User: The target is Lumazine-binding protein: MNNTRIFVLVFLLAINFAYAQNSGEEMVKRTIDSFFEAFHQQDSMALKETVSKDIVLQTIGKDADGREVVKTDNFSHFLRSIVSIPVTTKFEEKIKSYNIQIDGAMANAWTNYEFWVNDSFSHCGVNSFQLFNDQGTYKIIYLIDTRRKEGCE

The starting nanobody, numbered sequentially along its chain, is: EVQLVESGGGLVQPGGSLRLSCAASGFPFDVHSMSWVRQAPGKGLEWVATIDSDGGLTYYVDSVKGRFTISRDNAKKSLYLQMNSLRAEDTAVYYCARIYVFGFEPGDERFFDHRGQGTLVTVSS

Backbone model:
Amino acid sequence: MNNTRIFVLVFLLAINFAYAQNSGEEMVKRTIDSFFEAFHQQDSMALKETVSKDIVLQTIGKDADGREVVKTDNFSHFLRSIVSIPVTTKFEEKIKSYNIQIDGAMANAWTNYEFWVNDSFSHCGVNSFQLFNDQGTYKIIYLIDTRRKEGCE
Amino acid sequence: EVQLVESGGGLVQPGGSLRLSCAASGFPFDVHSMSWVRQAPGKGLEWVATIDSDGGLTYYVDSVKGRFTISRDNAKKSLYLQMNSLRAEDTAVYYCARIYVFGFEPGDERFFDHRGQGTLVTVSS
């Protein structure tokens, strides 16, 4: 194999590696987008398909003294609360950015978001996701969010 | 249909006590945070207190801390407000409200999914 064919082969391998990295990030993004689409449609079965059975769901909020605390939500209670919201109430989580890192079967995502209720801004924050590639499909295994009205991106 | 029915208001002298009740129906009460809010004559709504779905966390506006206690009984689908050491400025119509799971600020009405007709509390000598 001459030097020209070696350079072409090395170049083609580099292109395939970059494509594989982008494909993994698109798979992670697809799982996150499916989660919020199901959330917006109040579809509990579709929500379950995007997460692991033992998902940990948390929110950083404030206690009575104004101290920040982590509240762990039961995922089945989260589902029941979502499906109980009247269909006349519109709510939307708008993802503003994705920052995704992949290491084998593990991925994380840092997403800036805005939350809107009845076409009116409510709050913003960050979602921090951990995901696991379960036989070719990423599933959310952990989600924690922050909420604020100022410093939105 | 979602219904919230407040009761227990009345006329009371300063320093007195009242216990407000709210009967809830038409939704899964045990997965929602609930609030008491009040409206004094000629004023806007003021948030009073919030209790989370299992009763583990409670929050109060500063003006009622130490005097009011919010509680709930999920088996009876009921919300309560024990009001002690009542003052003239506590005079208002009191409402209970269901809070959306994505609620952020306790006093923001956009997070109040539904509220009842209220119960009047009058504190006067």

Expert: Every structure and binding outcome here comes from prediction, with nothing measured.

User: What does G to N at position 103 of the binder do?

Expert: This CDR3 glycine hydrogen-bonds through its backbone to target R147. The edit is computed to be favorable, and the mutant becomes the template, the design on which edits build. The asparagine only grazes R147, while binder Y100 loses target T89 and binder E105 loses its salt bridge to target K149, so the contacts do not explain the gain.

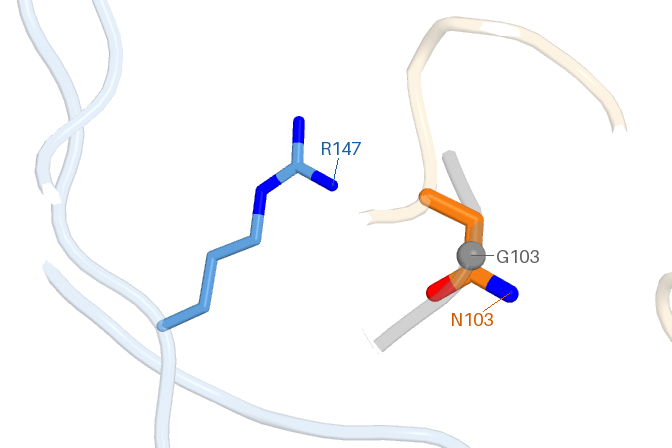
G to N at position 103 beside target R147, with the old residue gray, the new one orange and the target blue. Throughout, dashed lines are the polar contacts of just the one model drawn; the discussion ignores those that don't recur across predictions.

User: How about F to L at position 111?

Expert: In the template, this CDR3 phenylalanine rests against target V117. Predicted binding is reduced, so it stays. Leucine still reaches V117, and binder L57 gains target K71, but binder F102 loses target I85 and F115. The larger ring may help support the loop.

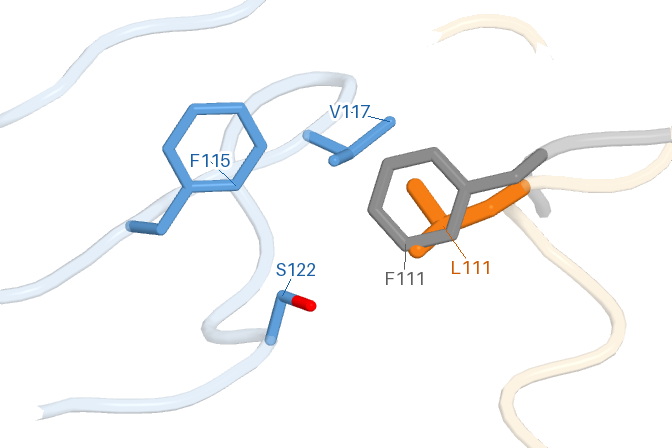
F to L at position 111, with target F115, V117 and S122.

User: And Y to R at position 100?

Expert: The tyrosine, also in CDR3, lies against target I85 and P86. Predicted binding is essentially unchanged, and the template is kept. Arginine touches target P86 and hydrogen-bonds to T89. Elsewhere, binder E105 regains its salt bridge and F102 trades target I85 and F115 for F78, so gains and losses may cancel.

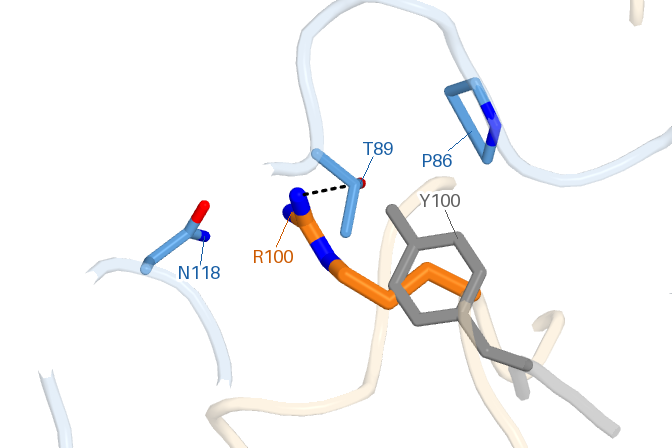
Y to R at position 100 near target P86, T89 and N118, with the old binder overlaid on the new pose.

User: What about Y to L at position 100 together with N to M at position 103?

Expert: The tyrosine contacts target I85 and P86, and the asparagine grazes R147. Predicted binding is improved, and both edits enter the template. Leucine keeps P86, while methionine only brushes R147. Binder D30, H32 and V101 gain contacts with target H77, S84 and V117, respectively, although some others disappear. The nonpolar pair may seat the loops better, but neither edit can be credited alone.

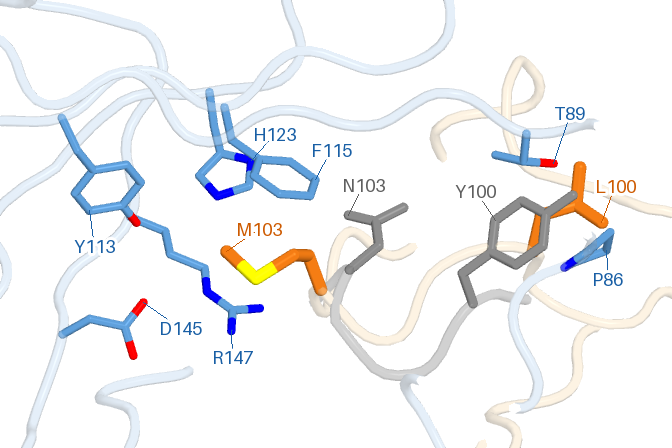
Y to L at position 100 and N to M at position 103 near target P86, T89 and R147, with the old binder overlaid on the new pose.

User: What happens with V to F at position 101?

Expert: This CDR3 valine touches target V117. The edit is expected to hurt and is dropped. The ring reaches target I85, T89, F91, F115 and V117, but in CDR1, binder D30 loses its bond to target H77 and H32 no longer leans on target S84. Extra bulk may shift the binder, so touching more residues need not help.

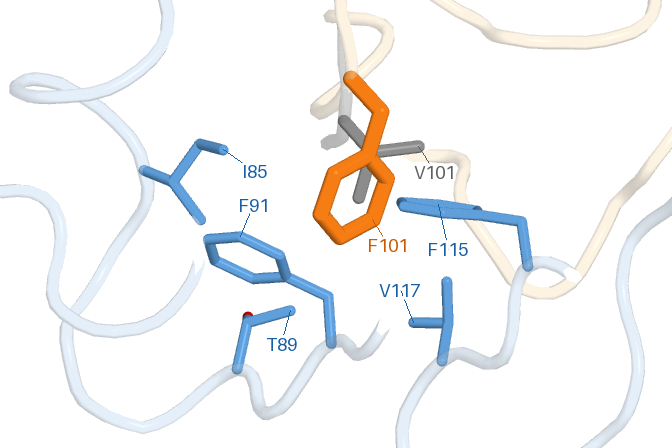
V to F at position 101 among target I85, T89, F91, F115 and V117.

User: And F to S at position 102?

Expert: This CDR3 ring nestles among target F39, F78 and I82. The mutant is computed to be unfavorable, so the template stands. Serine makes only glancing contact with target S81 and R147, and is probably too small and polar to cover that hydrophobic patch.

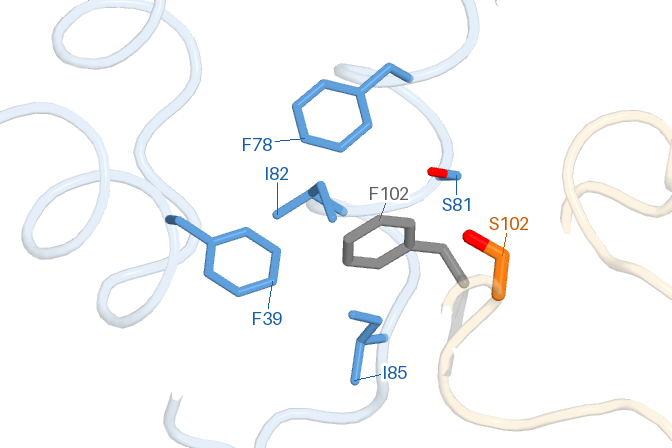
F to S at position 102, with target F39, F78, S81, I82 and I85.

User: How does L to D at position 57 fare?

Expert: The leucine, in CDR2, lies along target D63 and K71. Predicted binding is reduced, and leucine is retained. Aspartate forms a salt bridge with K71, but binder D52 loses its own, and binder Y59 lets go of target K62. The new charge seems to compete for a lysine that is already paired.

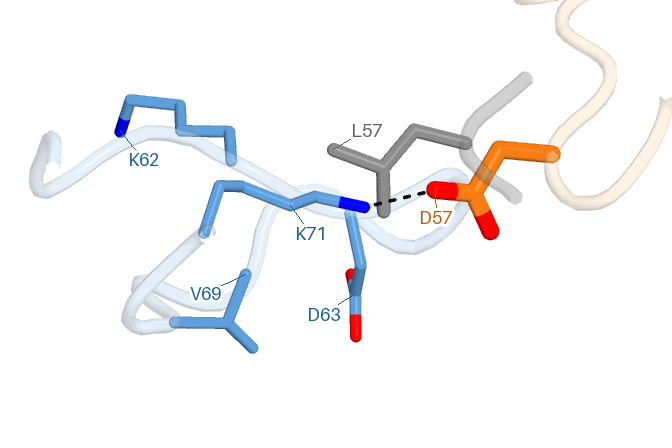
L to D at position 57, with target K62, D63, V69 and K71.

User: What about S to L at position 53 plus F to W at position 104?

Expert: The CDR2 serine skims target H77, and the CDR3 phenylalanine rests on target R147. Together the edits are expected to hurt, and neither is kept. Leucine still hardly meets H77, while tryptophan makes a backbone hydrogen bond to R147. Binder M103 gains target Y113, but CDR1 loses contacts with target H77 and S84. Either larger side chain could be responsible.

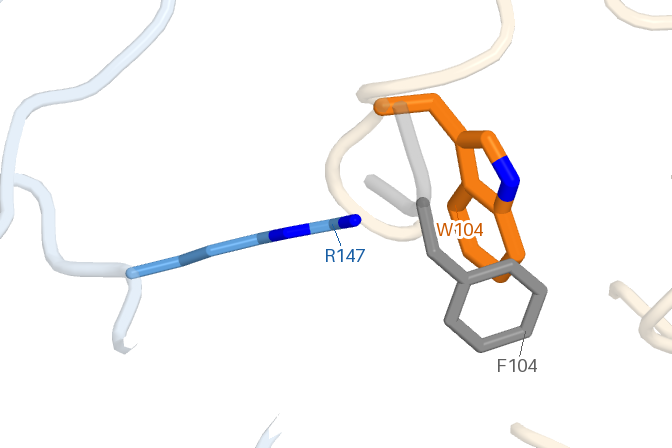
F to W at position 104 beside target R147.

User: And D to T at position 52 with F to I at position 111?

Expert: The CDR2 aspartate forms a salt bridge with target K71, and the phenylalanine covers target V117 and S122. This pair is computed to be unfavorable and is set aside. Threonine touches K71 without pairing its charge, isoleucine scarcely reaches V117, and binder D108 loses a salt bridge to target K149. Lost charge pairing and looser packing are both plausible causes.

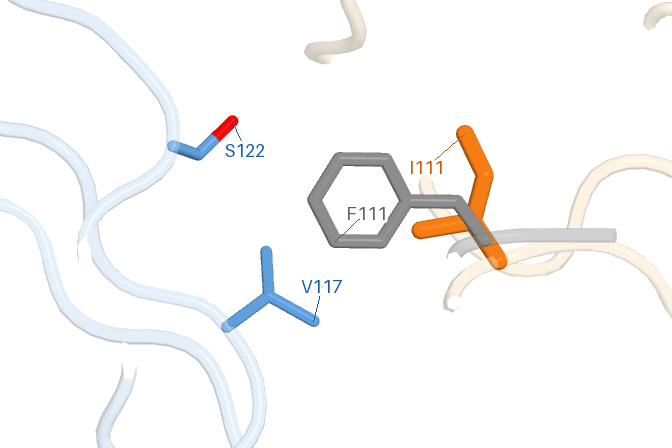
F to I at position 111, with target V117 and S122.

User: What does L to P at position 100 do?

Expert: The leucine sits against target P86. Predicted binding is reduced, so the template keeps it. Proline contacts target I85 instead, and binder F102 gains a backbone bond to target R147, but binder P28 and H32 stop packing against target S84, and V101 leaves target V117. Proline may constrain the backbone awkwardly here.

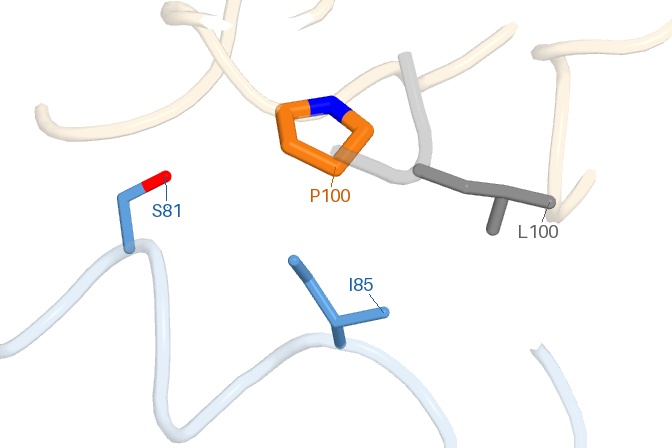
L to P at position 100 near target S81 and I85, with the old binder overlaid on the new pose.

User: How about F to T at position 111?

Expert: The ring lies over target V117 and S122. The edit is expected to hurt and is not carried forward. Threonine only brushes V117, and binder V101 loses that residue too. Since leucine also fares worse, as does isoleucine within a pair, this spot probably prefers a broad aromatic side chain.

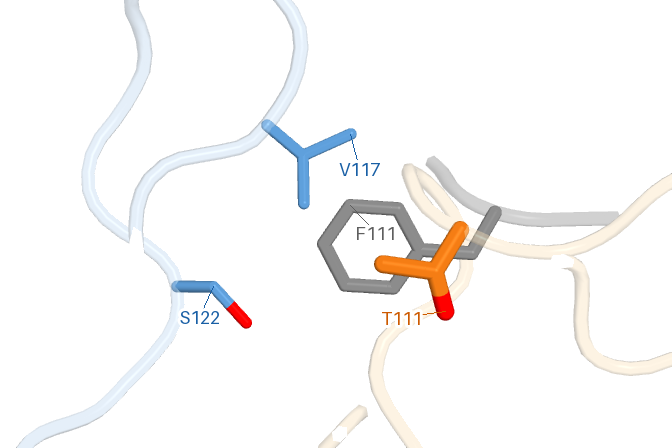
F to T at position 111, with target V117 and S122.

User: And D to A at position 30?

Expert: This CDR1 aspartate has a salt bridge to target R80 and a backbone hydrogen bond to target H77. The mutant is computed to be unfavorable, leaving the template as it is. Alanine has no lasting contact with the target, which suggests that the charge pair helps anchor CDR1 on that helix.

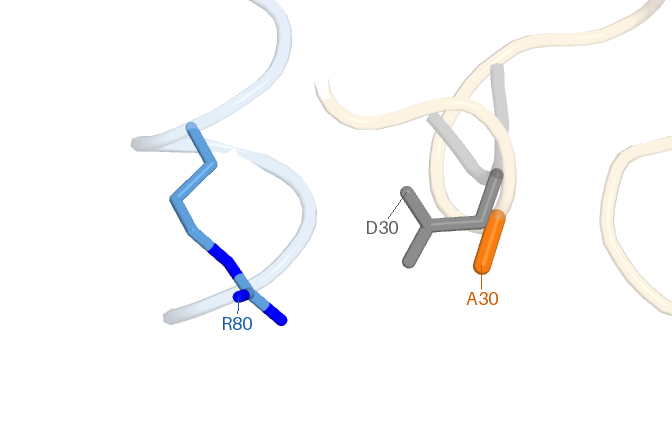
D to A at position 30 beside target R80.

User: What about R to W at position 110?

Expert: This CDR3 arginine hydrogen-bonds to target S120 and the backbone of F121, while sitting near the target's positive K149. Predicted binding is reduced, so arginine stays. Tryptophan lies against target V117 and S122 without those bonds, and binder F111 loses S122. The hydrogen bonds apparently outweigh any repulsion from the lysine.

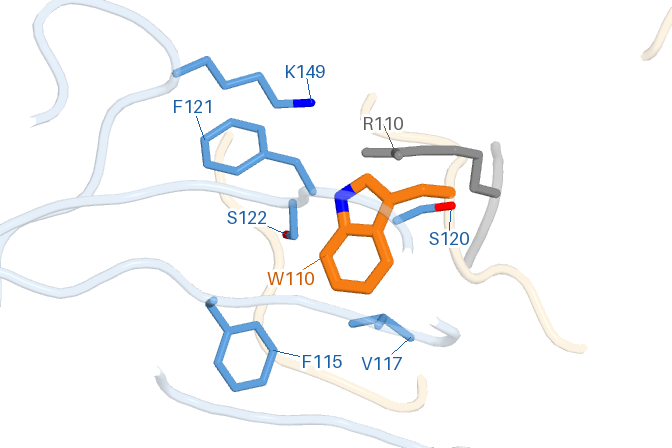
R to W at position 110, with target V117, S120, F121, S122 and K149.

User: What happens with E to A at position 105?

Expert: The glutamate, in CDR3, forms a salt bridge with target K149. The edit is computed to be roughly neutral and is not adopted. Alanine still touches K149, and CDR2 gains contacts with target G61, K62 and K71, while some with D63 and S84 are lost. The bridge may contribute little, or these shifts may compensate.

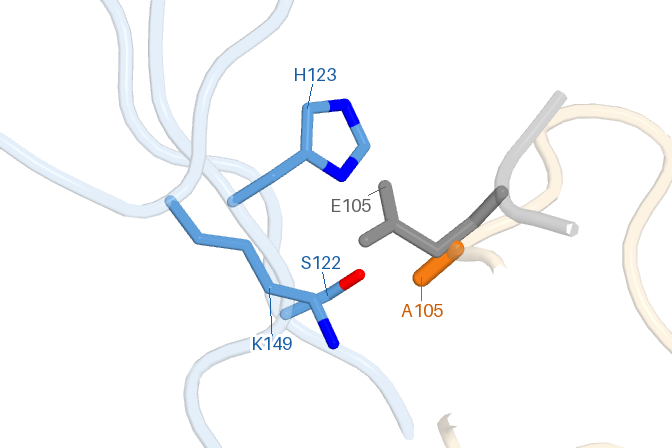
E to A at position 105, with target S122, H123 and K149.

User: And V to E at position 31?

Expert: This CDR1 valine fits against target H77, R80 and S81. Predicted binding is greatly reduced, and the template is kept. The mutant cannot be placed reliably on the target, so its contacts are unknown. A longer, charged side chain may be hard to bury against this helix, even with R80 nearby.

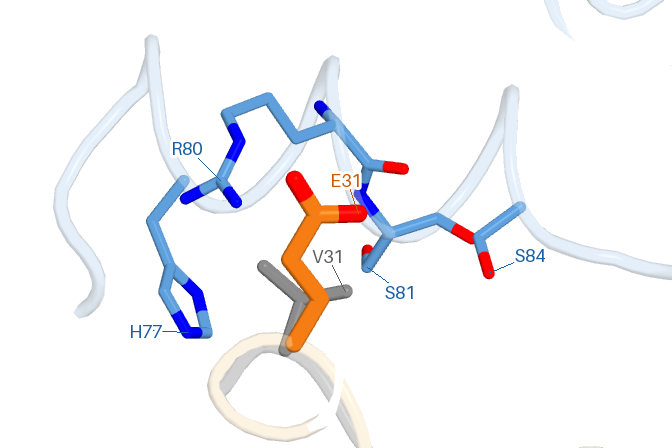
V to E at position 31 near target H77, R80, S81 and S84, with the mutant overlaid on the template's pose.

User: How does G to S at position 56 fare?

Expert: This CDR2 glycine has no consistent contact with the target. The edit is expected to help and joins the template. Serine just reaches target K71, with no other contact changes. Its hydroxyl may suit the lysine or steady the loop, though so light a contact is thin evidence.

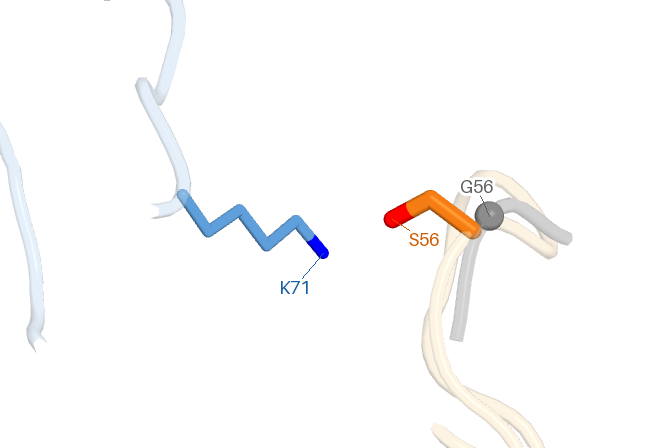
G to S at position 56 beside target K71.

User: What about F to W at position 104 on its own?

Expert: In the current template, the phenylalanine lies among target H123, R147, R148 and K149. The edit is computed to be unfavorable and is left out. Tryptophan only grazes R147, and binder E105 loses its bridge to K149. The larger ring probably fits poorly among these side chains.

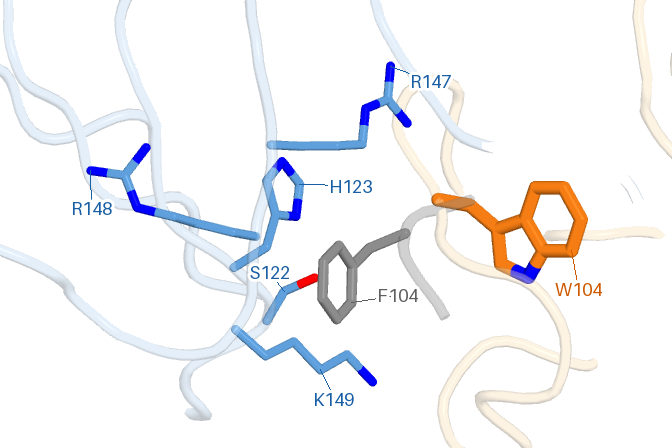
F to W at position 104, with target H123, R147, R148 and K149.

User: And V to P at position 101?

Expert: The valine now touches target I85 and V117. Predicted binding is improved, making this mutant the template. Proline sits against target S81 and I85. Binder R110 gains target V117 and F111 gains target F115, although binder H32 and L100 lose packing against target S84 and P86. A compact, rigid residue may shape CDR3 usefully where phenylalanine seems too bulky.

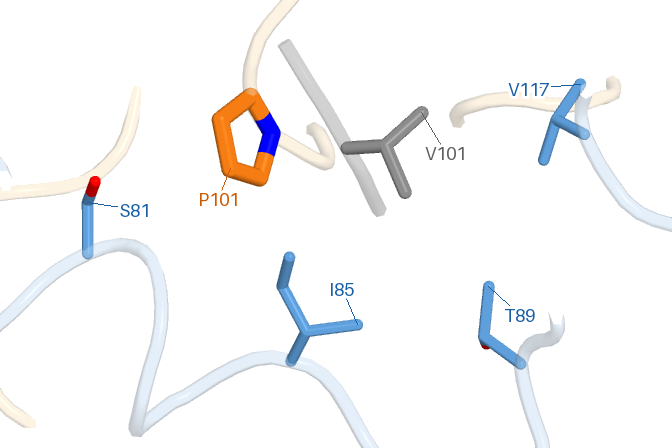
V to P at position 101, with target S81, I85, T89 and V117.

User: Which design is best overall?

Expert: It is the latest template: EVQLVESGGGLVQPGGSLRLSCAASGFPFDVHSMSWVRQAPGKGLEWVATIDSDGSLTYYVDSVKGRFTISRDNAKKSLYLQMNSLRAEDTAVYYCARILPFMFEPGDERFFDHRGQGTLVTVSS

It carries G to S at position 56, Y to L at position 100, V to P at position 101 and G to M at position 103. Predicted binding is greatly improved over the start, and the interface is modelled with confidence.

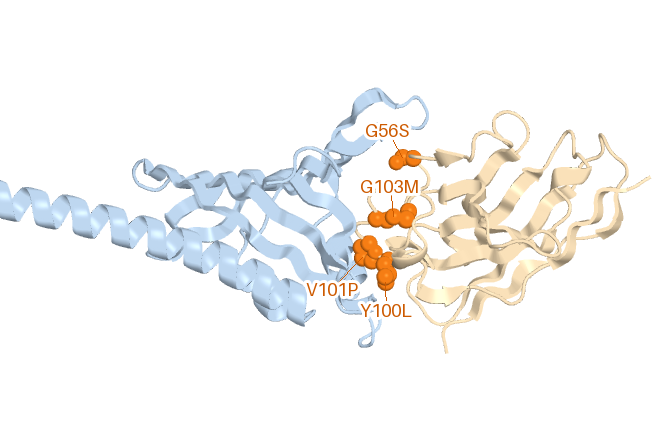
The final complex, with the target pale blue, the binder pale orange and side chains that differ from the start as orange spheres.

User: What does this target want from a binder?

Expert: In CDR1, the predictions favor an acidic residue at position 30 for target R80 and a small nonpolar one at 31 against the same helix. In CDR2, they favor polar partners around target K71: binder D52 and D54 form salt bridges with it in the final model, and S56 adds a hydrogen bond. Position 57 does better with leucine than with another acid.

In CDR3, they favor phenylalanine at 102 for target F39, F78 and I82, at 104 for target H123 and R147 through K149, and at 111 for target F115, V117 and S122. Arginine at 110 supplies hydrogen bonds to target S120 and F121. Leucine at 100 and proline at 101 suit the surface around target I85, though the leucine is only assessed together with methionine at 103. The charge at 105 appears dispensable.

The predictions argue against shrinking the rings at 102 or 111, enlarging 101 or 104, placing proline at 100, removing the polar contacts at 30 or 110 and, above all, putting glutamate at 31.